The target was an antitoxin SocA-like Panacea domain-containing protein from Arcobacteraceae, possibly one domain of it: MNIDMTKVANIILYMLHKQVKQLNDKKILIMLFLIDYNHLNFCGKKITKDKYKKSARYPEAVILSELFDIIANSEDLEEDDERIYLIQELFDYLDIEIKEKENFIELNFIKLPDEDFDESTFSKDEMKTIHKIVSLYKDFSSRNLANECFKIEEVRKTPKDEIII

The starting binder was a nanobody, numbered sequentially along its chain: QVQLVESGGGLVQAGGSLRLSCAASGFRFDVWRMEWYRQAPGKEREGVARINGDGHGTRYADSVKGRFTISRDNAKNTVYLQMNSLKPEDTAVYYCNVPVLLKGEGLQNYWGQGTQVTVSA

Co-folded model of the target and the binder:
Amino acid sequence: MNIDMTKVANIILYMLHKQVKQLNDKKILIMLFLIDYNHLNFCGKKITKDKYKKSARYPEAVILSELFDIIANSEDLEEDDERIYLIQELFDYLDIEIKEKENFIELNFIKLPDEDFDESTFSKDEMKTIHKIVSLYKDFSSRNLANECFKIEEVRKTPKDEIII
Amino acid sequence: QVQLVESGGGLVQAGGSLRLSCAASGFRFDVWRMEWYRQAPGKEREGVARINGDGHGTRYADSVKGRFTISRDNAKNTVYLQMNSLKPEDTAVYYCNVPVLLKGEGLQNYWGQGTQVTVSA
Repeated sequence: MNIDMTKVANIILYMLHKQVKQLNDKKILIMLFLIDYNHLNFCGKKITKDKYKKSARYPEAVILSELFDIIANSEDLEEDDERIYLIQELFDYLDIEIKEKENFIELNFIKLPDEDFDESTFSKDEMKTIHKIVSLYKDFSSRNLANECFKIEEVRKTPKDEIII
Repeated sequence: QVQLVESGGGLVQAGGSLRLSCAASGFRFDVWRMEWYRQAPGKEREGVARINGDGHGTRYADSVKGRFTISRDNAKNTVYLQMNSLKPEDTAVYYCNVPVLLKGEGLQNYWGQGTQVTVSA
């Protein structure tokens, strides 16, 4: 697994610090794509190190969306499954509230007391990208975020379930 | 079945010490963060201390910093709260808590029965 969960968790903490409303799994996946896409264009590498695939409505982080599905569906993991440590790392920073909707499960993310965003987790260039993207999109709905992704040619041209970046 | 059993509470004079234990079973103990909460009569339950699954990260409420220490022994599936320099305002029922993801039950917060700590002036 090549994902930086410490950076993922701290980006989520930053979004909570900036009061991104109703920070759910969908917004997180879309925002992380926009952050990694922009940093890739700026500095030639991603921040979280996840891959992003084309889904029906928006780009989804391959590893992180799988972890969110495990949490949402209450999947049991085998004793030696390394993915449990990625999930544990997330829970060291955050609480997750599971909300059942009519046809799907939504995850909402809540800051643990005294777990503040740690800026030293990121390089100066990484922090520039994170600040720019969060500031630009913090008030966007999930639908508007998805629309922003579809303005990107690489997203439009990628077939469903294939890797965008 | 997740079980959390607190012990070690009691009556102690102000300035004294107690060590609370929380014996845990029914889940992968070494994975999940563990927390101590307390509830004084007529008050809402409040967080006291928490410790990460790997044992390296600890956090404390301001009211107990420097006096209380949380630790865990993953070989014994036990979390501890060492309480020093106890004050009458520390009087409460102390609970341990774990947020665990279990198949068929989902993400749930599990609580022990609590152990009473009473600090006399």

The site combined a largely hydrophobic patch on the target, including Ile70, Ile71, Ile84 and Phe91, with acidic loops around Glu79 and Glu115. Every structure and outcome here was computed, and none was measured in an assay. Each candidate added mutations to the working design, the best binder so far, and was compared with it.

We began with Arg50Leu in CDR2. The arginine lay against the target's Leu112, hydrogen-bonded to the Pro113 backbone and formed a salt bridge with Glu115. The predicted effect was negative. No reliable pose emerged, but leucine could supply neither polar interaction, which probably mattered.

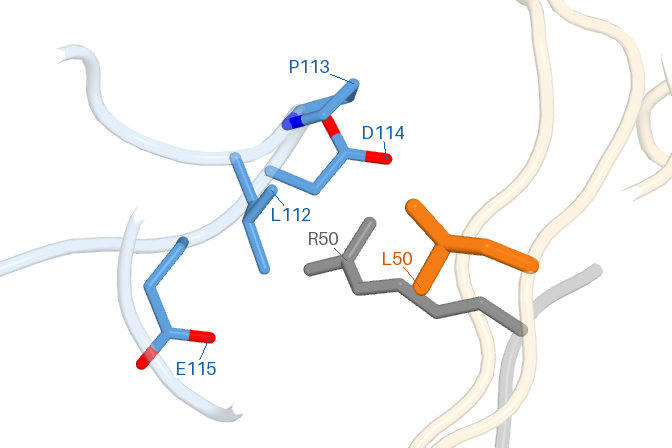
Arg50Leu beside target residues Leu112 to Glu115, with the old side chain gray, the new one orange and the target blue. The close-ups each come from a single predicted structure, whose polar contacts are dashed; the discussion ignores those that don't recur across predictions.

Arg28Phe in CDR1 came with Lys103Ser in CDR3. Arg28 touched the target's Ile84 and Glu79, bonding to the latter's backbone, while Lys103 rested on Asp76. By the model, this candidate was less likely to bind, and its placement was uncertain. Losing two positive charges near acidic residues may have been the cause.

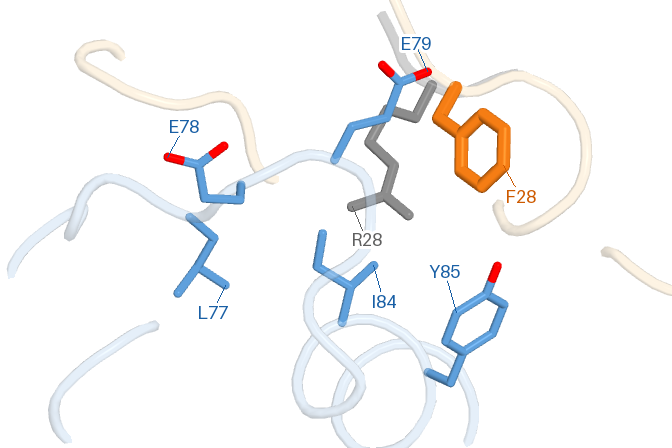
Arg28Phe with target residues Leu77 to Glu79, Ile84 and Tyr85.

Gly53Pro altered a CDR2 residue that only grazed the target's Asp92. Its predicted effect was negative. There was no dependable structure to inspect, though proline may have constrained this turn unfavorably.

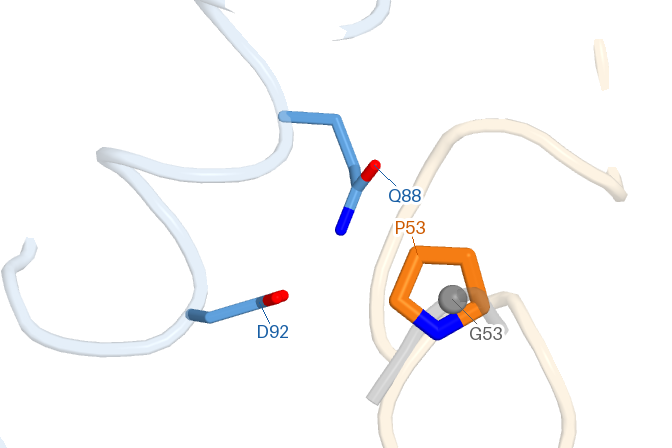
Gly53Pro near the target's Gln88 and Asp92.

Arg50Val returned to the arginine that spanned the target's Leu112, Pro113 and Glu115. The model made this candidate much less likely to bind and could not place it confidently. Like leucine, valine presumably lacked the reach and charge this loop called for.

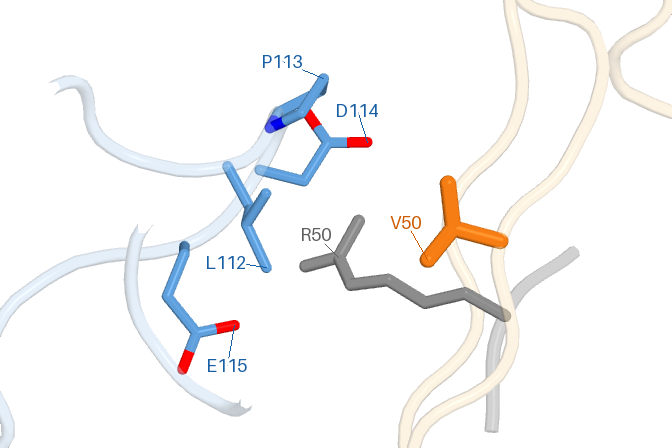
Arg50Val facing target residues Leu112 to Glu115.

Arg28Tyr, Asp30Phe and Leu107Ile arrived together. Arg28 contacted the target's Glu79 and Ile84, CDR1's Asp30 brushed Tyr85, and CDR3's Leu107 sat against Phe91, Ile96 and Ile98. The predicted effect was negative. With three mutations and no trustworthy pose, the cause stayed open.

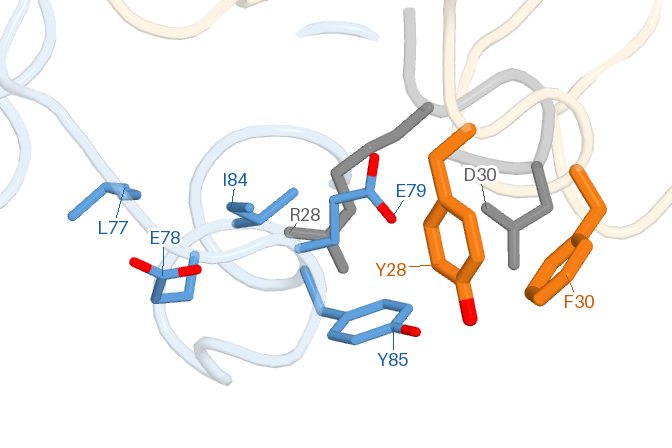
Arg28Tyr and Asp30Phe with target residues Leu77 to Glu79, Ile84 and Tyr85.

Gly106Pro replaced a CDR3 glycine whose backbone hydrogen-bonded to the target's Ser74. The candidate was more likely to bind, by the model, and became the working design. Proline itself hardly met Ser74, but the binder's Leu102 gained a backbone bond there. Binder Lys103 moved from the target's Asp76 to Leu77, Val31 picked up Tyr85, and Leu107 lost Ile96. Proline may have stiffened CDR3 in a useful shape.

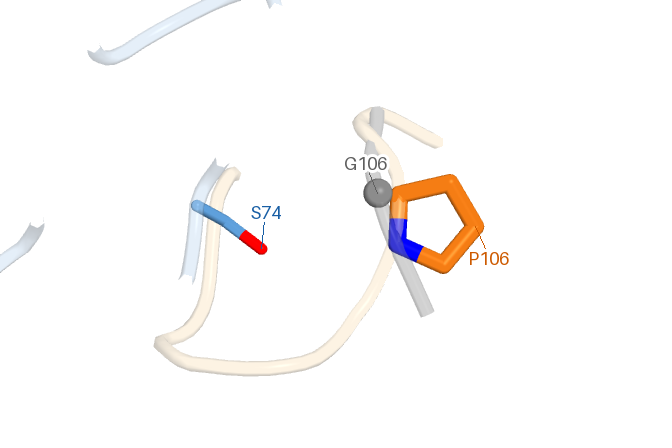
Gly106Pro next to the target's Ser74.

Val31Ile in CDR1 was paired with Lys103Leu. The valine nestled against the target's Ile84, Tyr85 and Gln88, and the lysine bonded to the backbones of Glu75 and Leu77. The predicted effect was strongly negative. Ile31 stayed near the same partners, but Leu103 merely touched Asp76. The binder's Leu101 lost the target's Ile70 and Ile71, and Leu102 lost Ser74. That suggested a dislodged CDR3, though either mutation could have contributed.

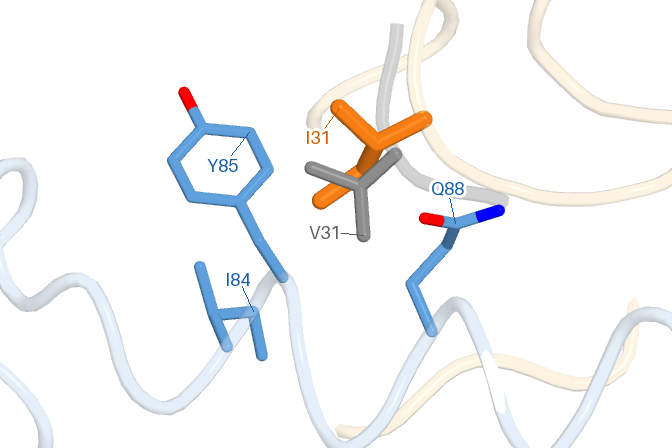
Val31Ile against the target's Ile84, Tyr85 and Gln88.

Leu101Arg changed the CDR3 side chain lying on the target's Ile70, Ile71, Ser74 and Leu77. Binding became far less likely, by the model. No pose was convincing, and a charge probably suited this greasy surface poorly.

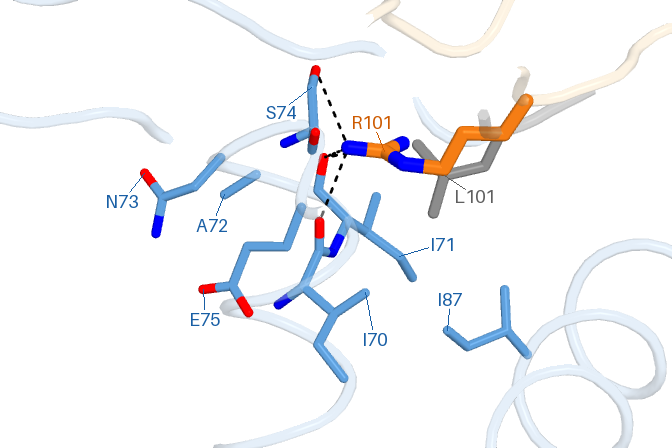
Leu101Arg with target residues Ile70 to Glu75 and Ile87.

Leu101Tyr offered the same surface an aromatic ring in place of leucine. The predicted effect was large and negative, again without a settled pose. The patch seemed to prefer a compact aliphatic side chain.

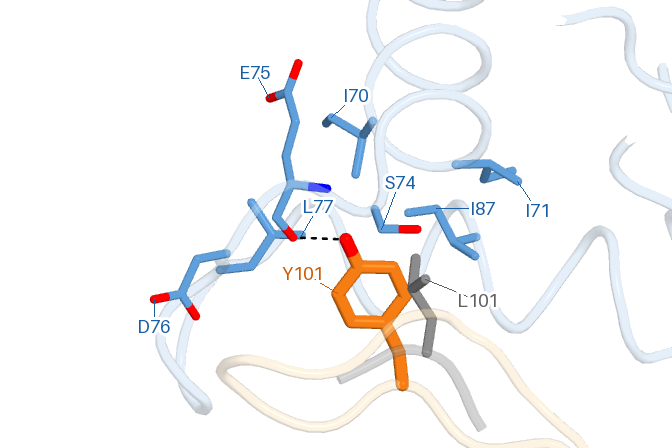
Leu101Tyr among the target's Ile70, Ile71, Ser74 to Leu77 and Ile87.

Then came Arg28Asn with Leu102Arg. In the working design, Arg28 hydrogen-bonded to the target's Tyr85 and the Asp81 backbone, while Leu102 held Ser74 through its own backbone. This candidate was much less likely to bind, by the model. Its pose was unresolved, so asparagine's shorter reach was only one possible explanation.

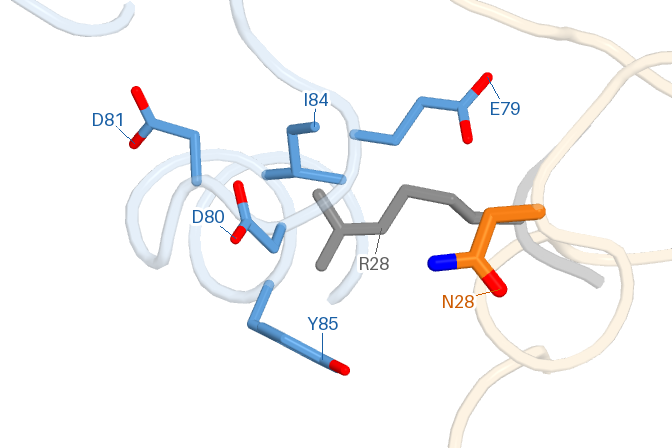
Arg28Asn near target residues Glu79 to Asp81, Ile84 and Tyr85.

Arg50Ile, Leu101Gln and Leu107Val involved three separate contacts on the target: the Glu115 loop, the Ile70 patch and Phe91, respectively. The predicted effect was strongly negative, and no reliable complex formed. Giving up a salt bridge and hydrophobic contact together plausibly explained it, though the shares could not be separated.

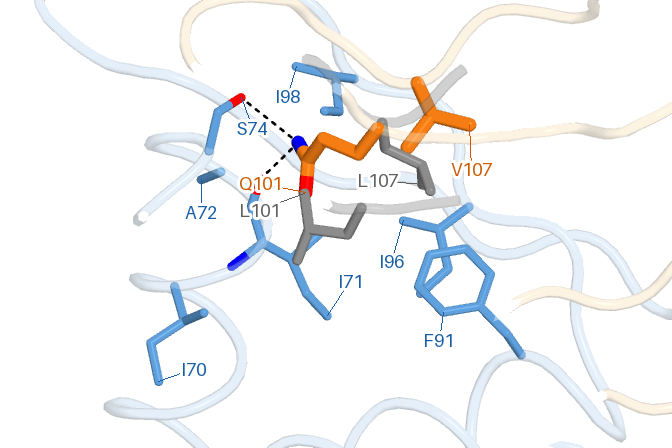
Leu101Gln and Leu107Val with target residues including Ile70, Ile71, Phe91 and Ile96.

Next were Asn52His and Gly53Arg in CDR2, with Glu105Ser in CDR3. Asn52 leaned on the target's Asp92, Gly53 now bonded to it through the backbone, and Glu105 made a backbone bond to Ser74. The model found this candidate more likely to bind, and all three mutations were carried forward. His52 touched the target's Asp92 and Tyr93 and hydrogen-bonded to Glu115 and the Asp92 backbone. Arg53 added contact with Gln88 and a salt bridge to Asp92, while Ser105 kept the Ser74 bond. The richer CDR2 network may have helped, as may shedding a negative charge near an acidic target.

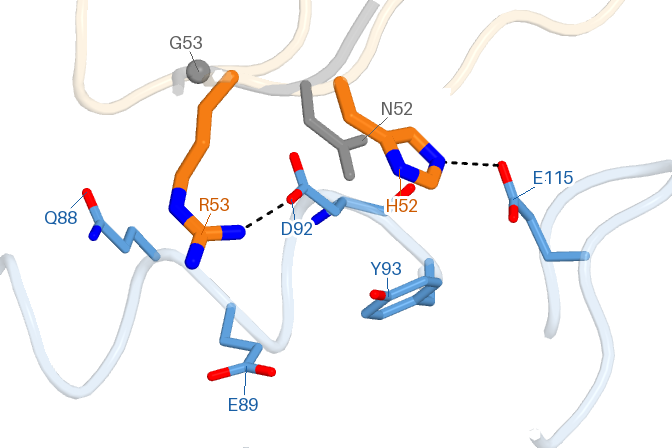
Gly53Arg and Asn52His with the target's Gln88, Glu89, Asp92, Tyr93 and Glu115.

Arg53Ala and Ser105Tyr followed. The arginine had its salt bridge to the target's Asp92 and its contact with Gln88, and the serine its backbone bond to Ser74. The predicted effect was positive, making this the working design. Ala53 retained Gln88 and the backbone bond to Asp92, and Tyr105 retained Ser74, while the binder's Arg33 lost touch with Asp92. The salt bridge was apparently dispensable, but the contacts did not explain the gain.

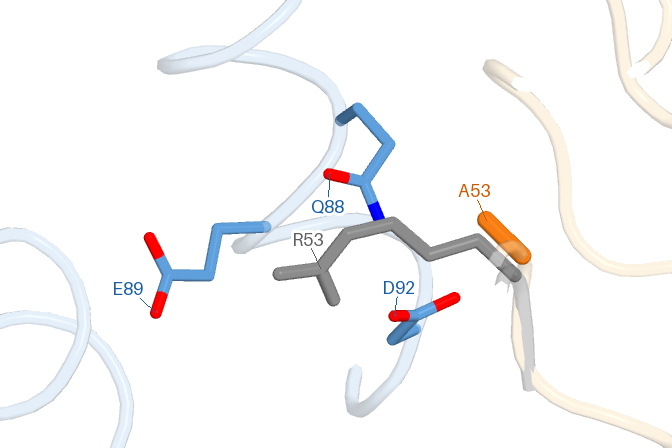
Arg53Ala beside the target's Gln88, Glu89 and Asp92.

Gly104Leu added a side chain where CDR3 made another backbone bond to the target's Ser74. By the model, binding was far less likely. Leu104 found no stable partner, and the binder's Leu101 came away from the target's Ile70, Ile71 and Leu77. The loop probably needed glycine's small size or backbone freedom here.

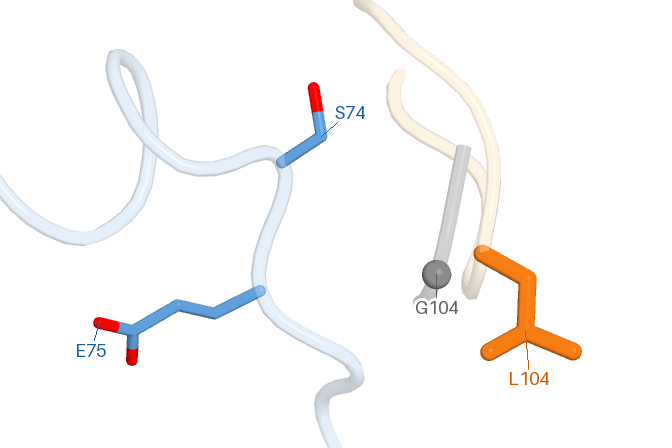
Gly104Leu near the target's Ser74 and Glu75.

Val31Tyr, Leu101Phe and Tyr105Gly were combined. Val31 sat on the target's Ile84, Tyr85 and Gln88, Leu101 covered the Ile70 patch, and Tyr105 bonded to Ser74. The predicted effect was strongly negative. Tyr31 lost Gln88, Phe101 touched only Ile71 and Ile87, and Gly105 scarcely reached Ser74. The binder's Arg28 and Arg33 also lost hydrogen bonds. The new rings may have unseated the interface, although no mutation was isolated.

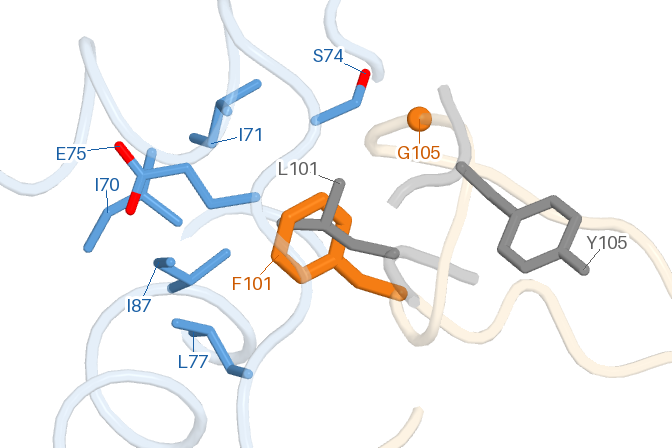
Leu101Phe and Tyr105Gly with the target's Ile70, Ile71, Ser74, Glu75, Leu77 and Ile87.

Arg28Ile came with Leu102Ile. Here the arginine bonded to the target's Tyr85 and the Glu79 backbone, and the leucine's backbone bonded to Ser74. The candidate was much less likely to bind, by the model. Ile28 simply rested on Glu79 and Ile102 skimmed Leu77, without those bonds, while the binder's Leu101 and Lys103 also lost contacts. Isoleucine's side chain could not replace arginine's bonds, and its branching may have distorted CDR3.

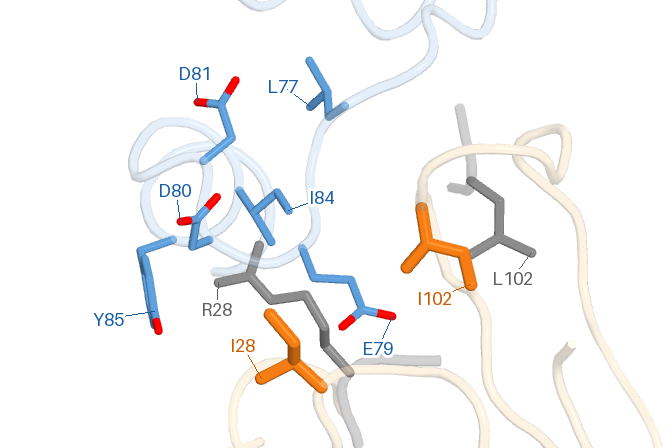
Arg28Ile and Leu102Ile with the target's Leu77, Glu79 to Asp81, Ile84 and Tyr85.

Leu102Met, on its own, changed that same residue with its backbone bond to the target's Ser74. The predicted effect was positive, and the mutation joined the working design. Met102 kept the bond. In CDR1, Asp30 settled onto the target's Tyr85, and both Asp30 and Val31 made backbone bonds to Gln88, although binder Arg28 lost Tyr85 and Leu101 lost Leu77. The benefit looked indirect, perhaps a small shift in how the nanobody sat.

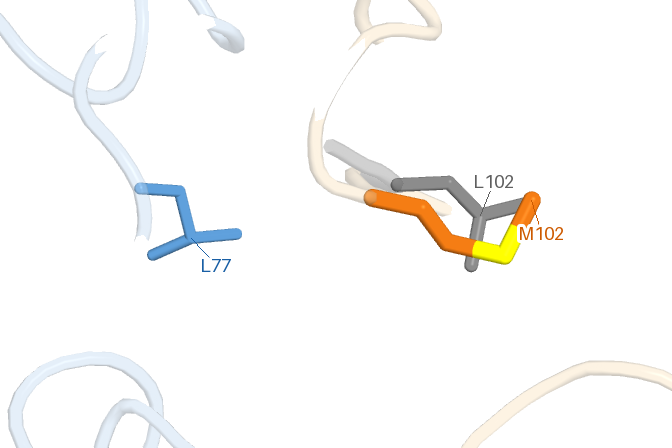
Leu102Met near the target's Leu77.

Val31Met lengthened the residue that touched the target's Ile84 and Tyr85 and bonded to Gln88. The model rated it far less likely to bind. Met31 kept the first two partners but lost the Gln88 bond. Despite gains elsewhere, binder Asp30 lost the target's Tyr85 and Arg28 lost Asp81. As with isoleucine and tyrosine here, anything larger than valine may have crowded the helix.

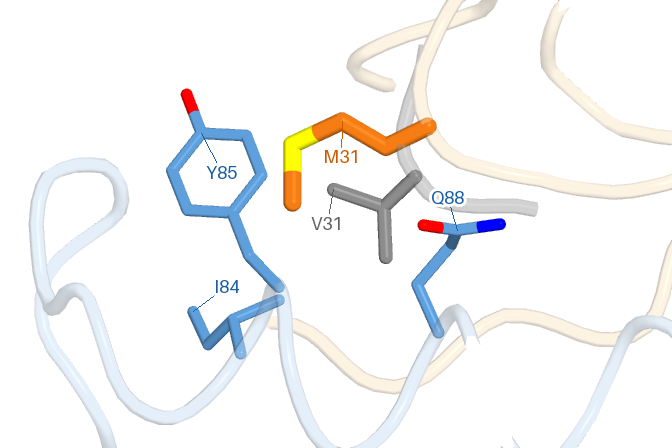
Val31Met against the target's Ile84, Tyr85 and Gln88.

The best design overall carried Asn52His, Gly53Ala, Leu102Met, Glu105Tyr and Gly106Pro. By the model, it was far more likely to bind than the starting nanobody, and its interface was predicted with confidence: QVQLVESGGGLVQAGGSLRLSCAASGFRFDVWRMEWYRQAPGKEREGVARIHADGHGTRYADSVKGRFTISRDNAKNTVYLQMNSLKPEDTAVYYCNVPVLMKGYPLQNYWGQGTQVTVSA

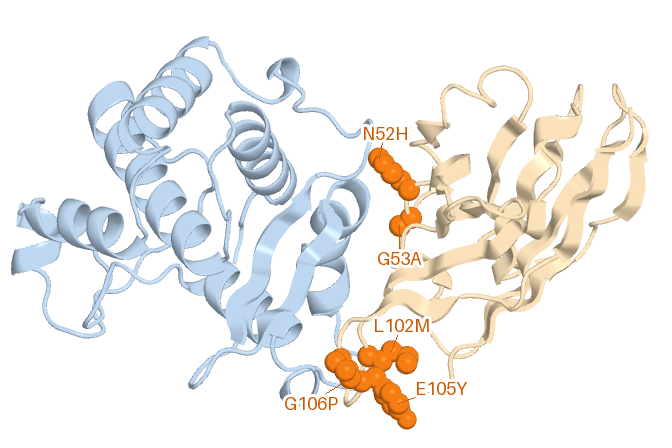
The whole final complex, with the target pale blue, the binder pale orange and the side chains that differ from the start as orange spheres.

What did this target want? The predictions favored long, positive binder side chains at its acidic loops: Arg50 and Arg59 at the target's Glu115, Arg28 at Asp81 and Glu82, and Lys103 at the Glu75 and Leu77 backbones. Of these, only Arg50 was replaced alone, and Arg59 was never varied. They also favored closely fitting hydrophobic residues, with Leu101 on the target's Ile70 and Ile71, Val31 on Ile84 and Tyr85, and Leu107 and the unvaried Trp32 on Phe91. The binder's His52 and Ala53 suited the surface around the target's Asp92, while Met102, Gly104, Tyr105 and Pro106 gave a CDR3 whose backbone gathered around Ser74. The predictions argued against stripping the binder's Arg50 of its charge, enlarging Val31 or Gly104, putting proline at position 53, or placing a charge or an aromatic ring at position 101.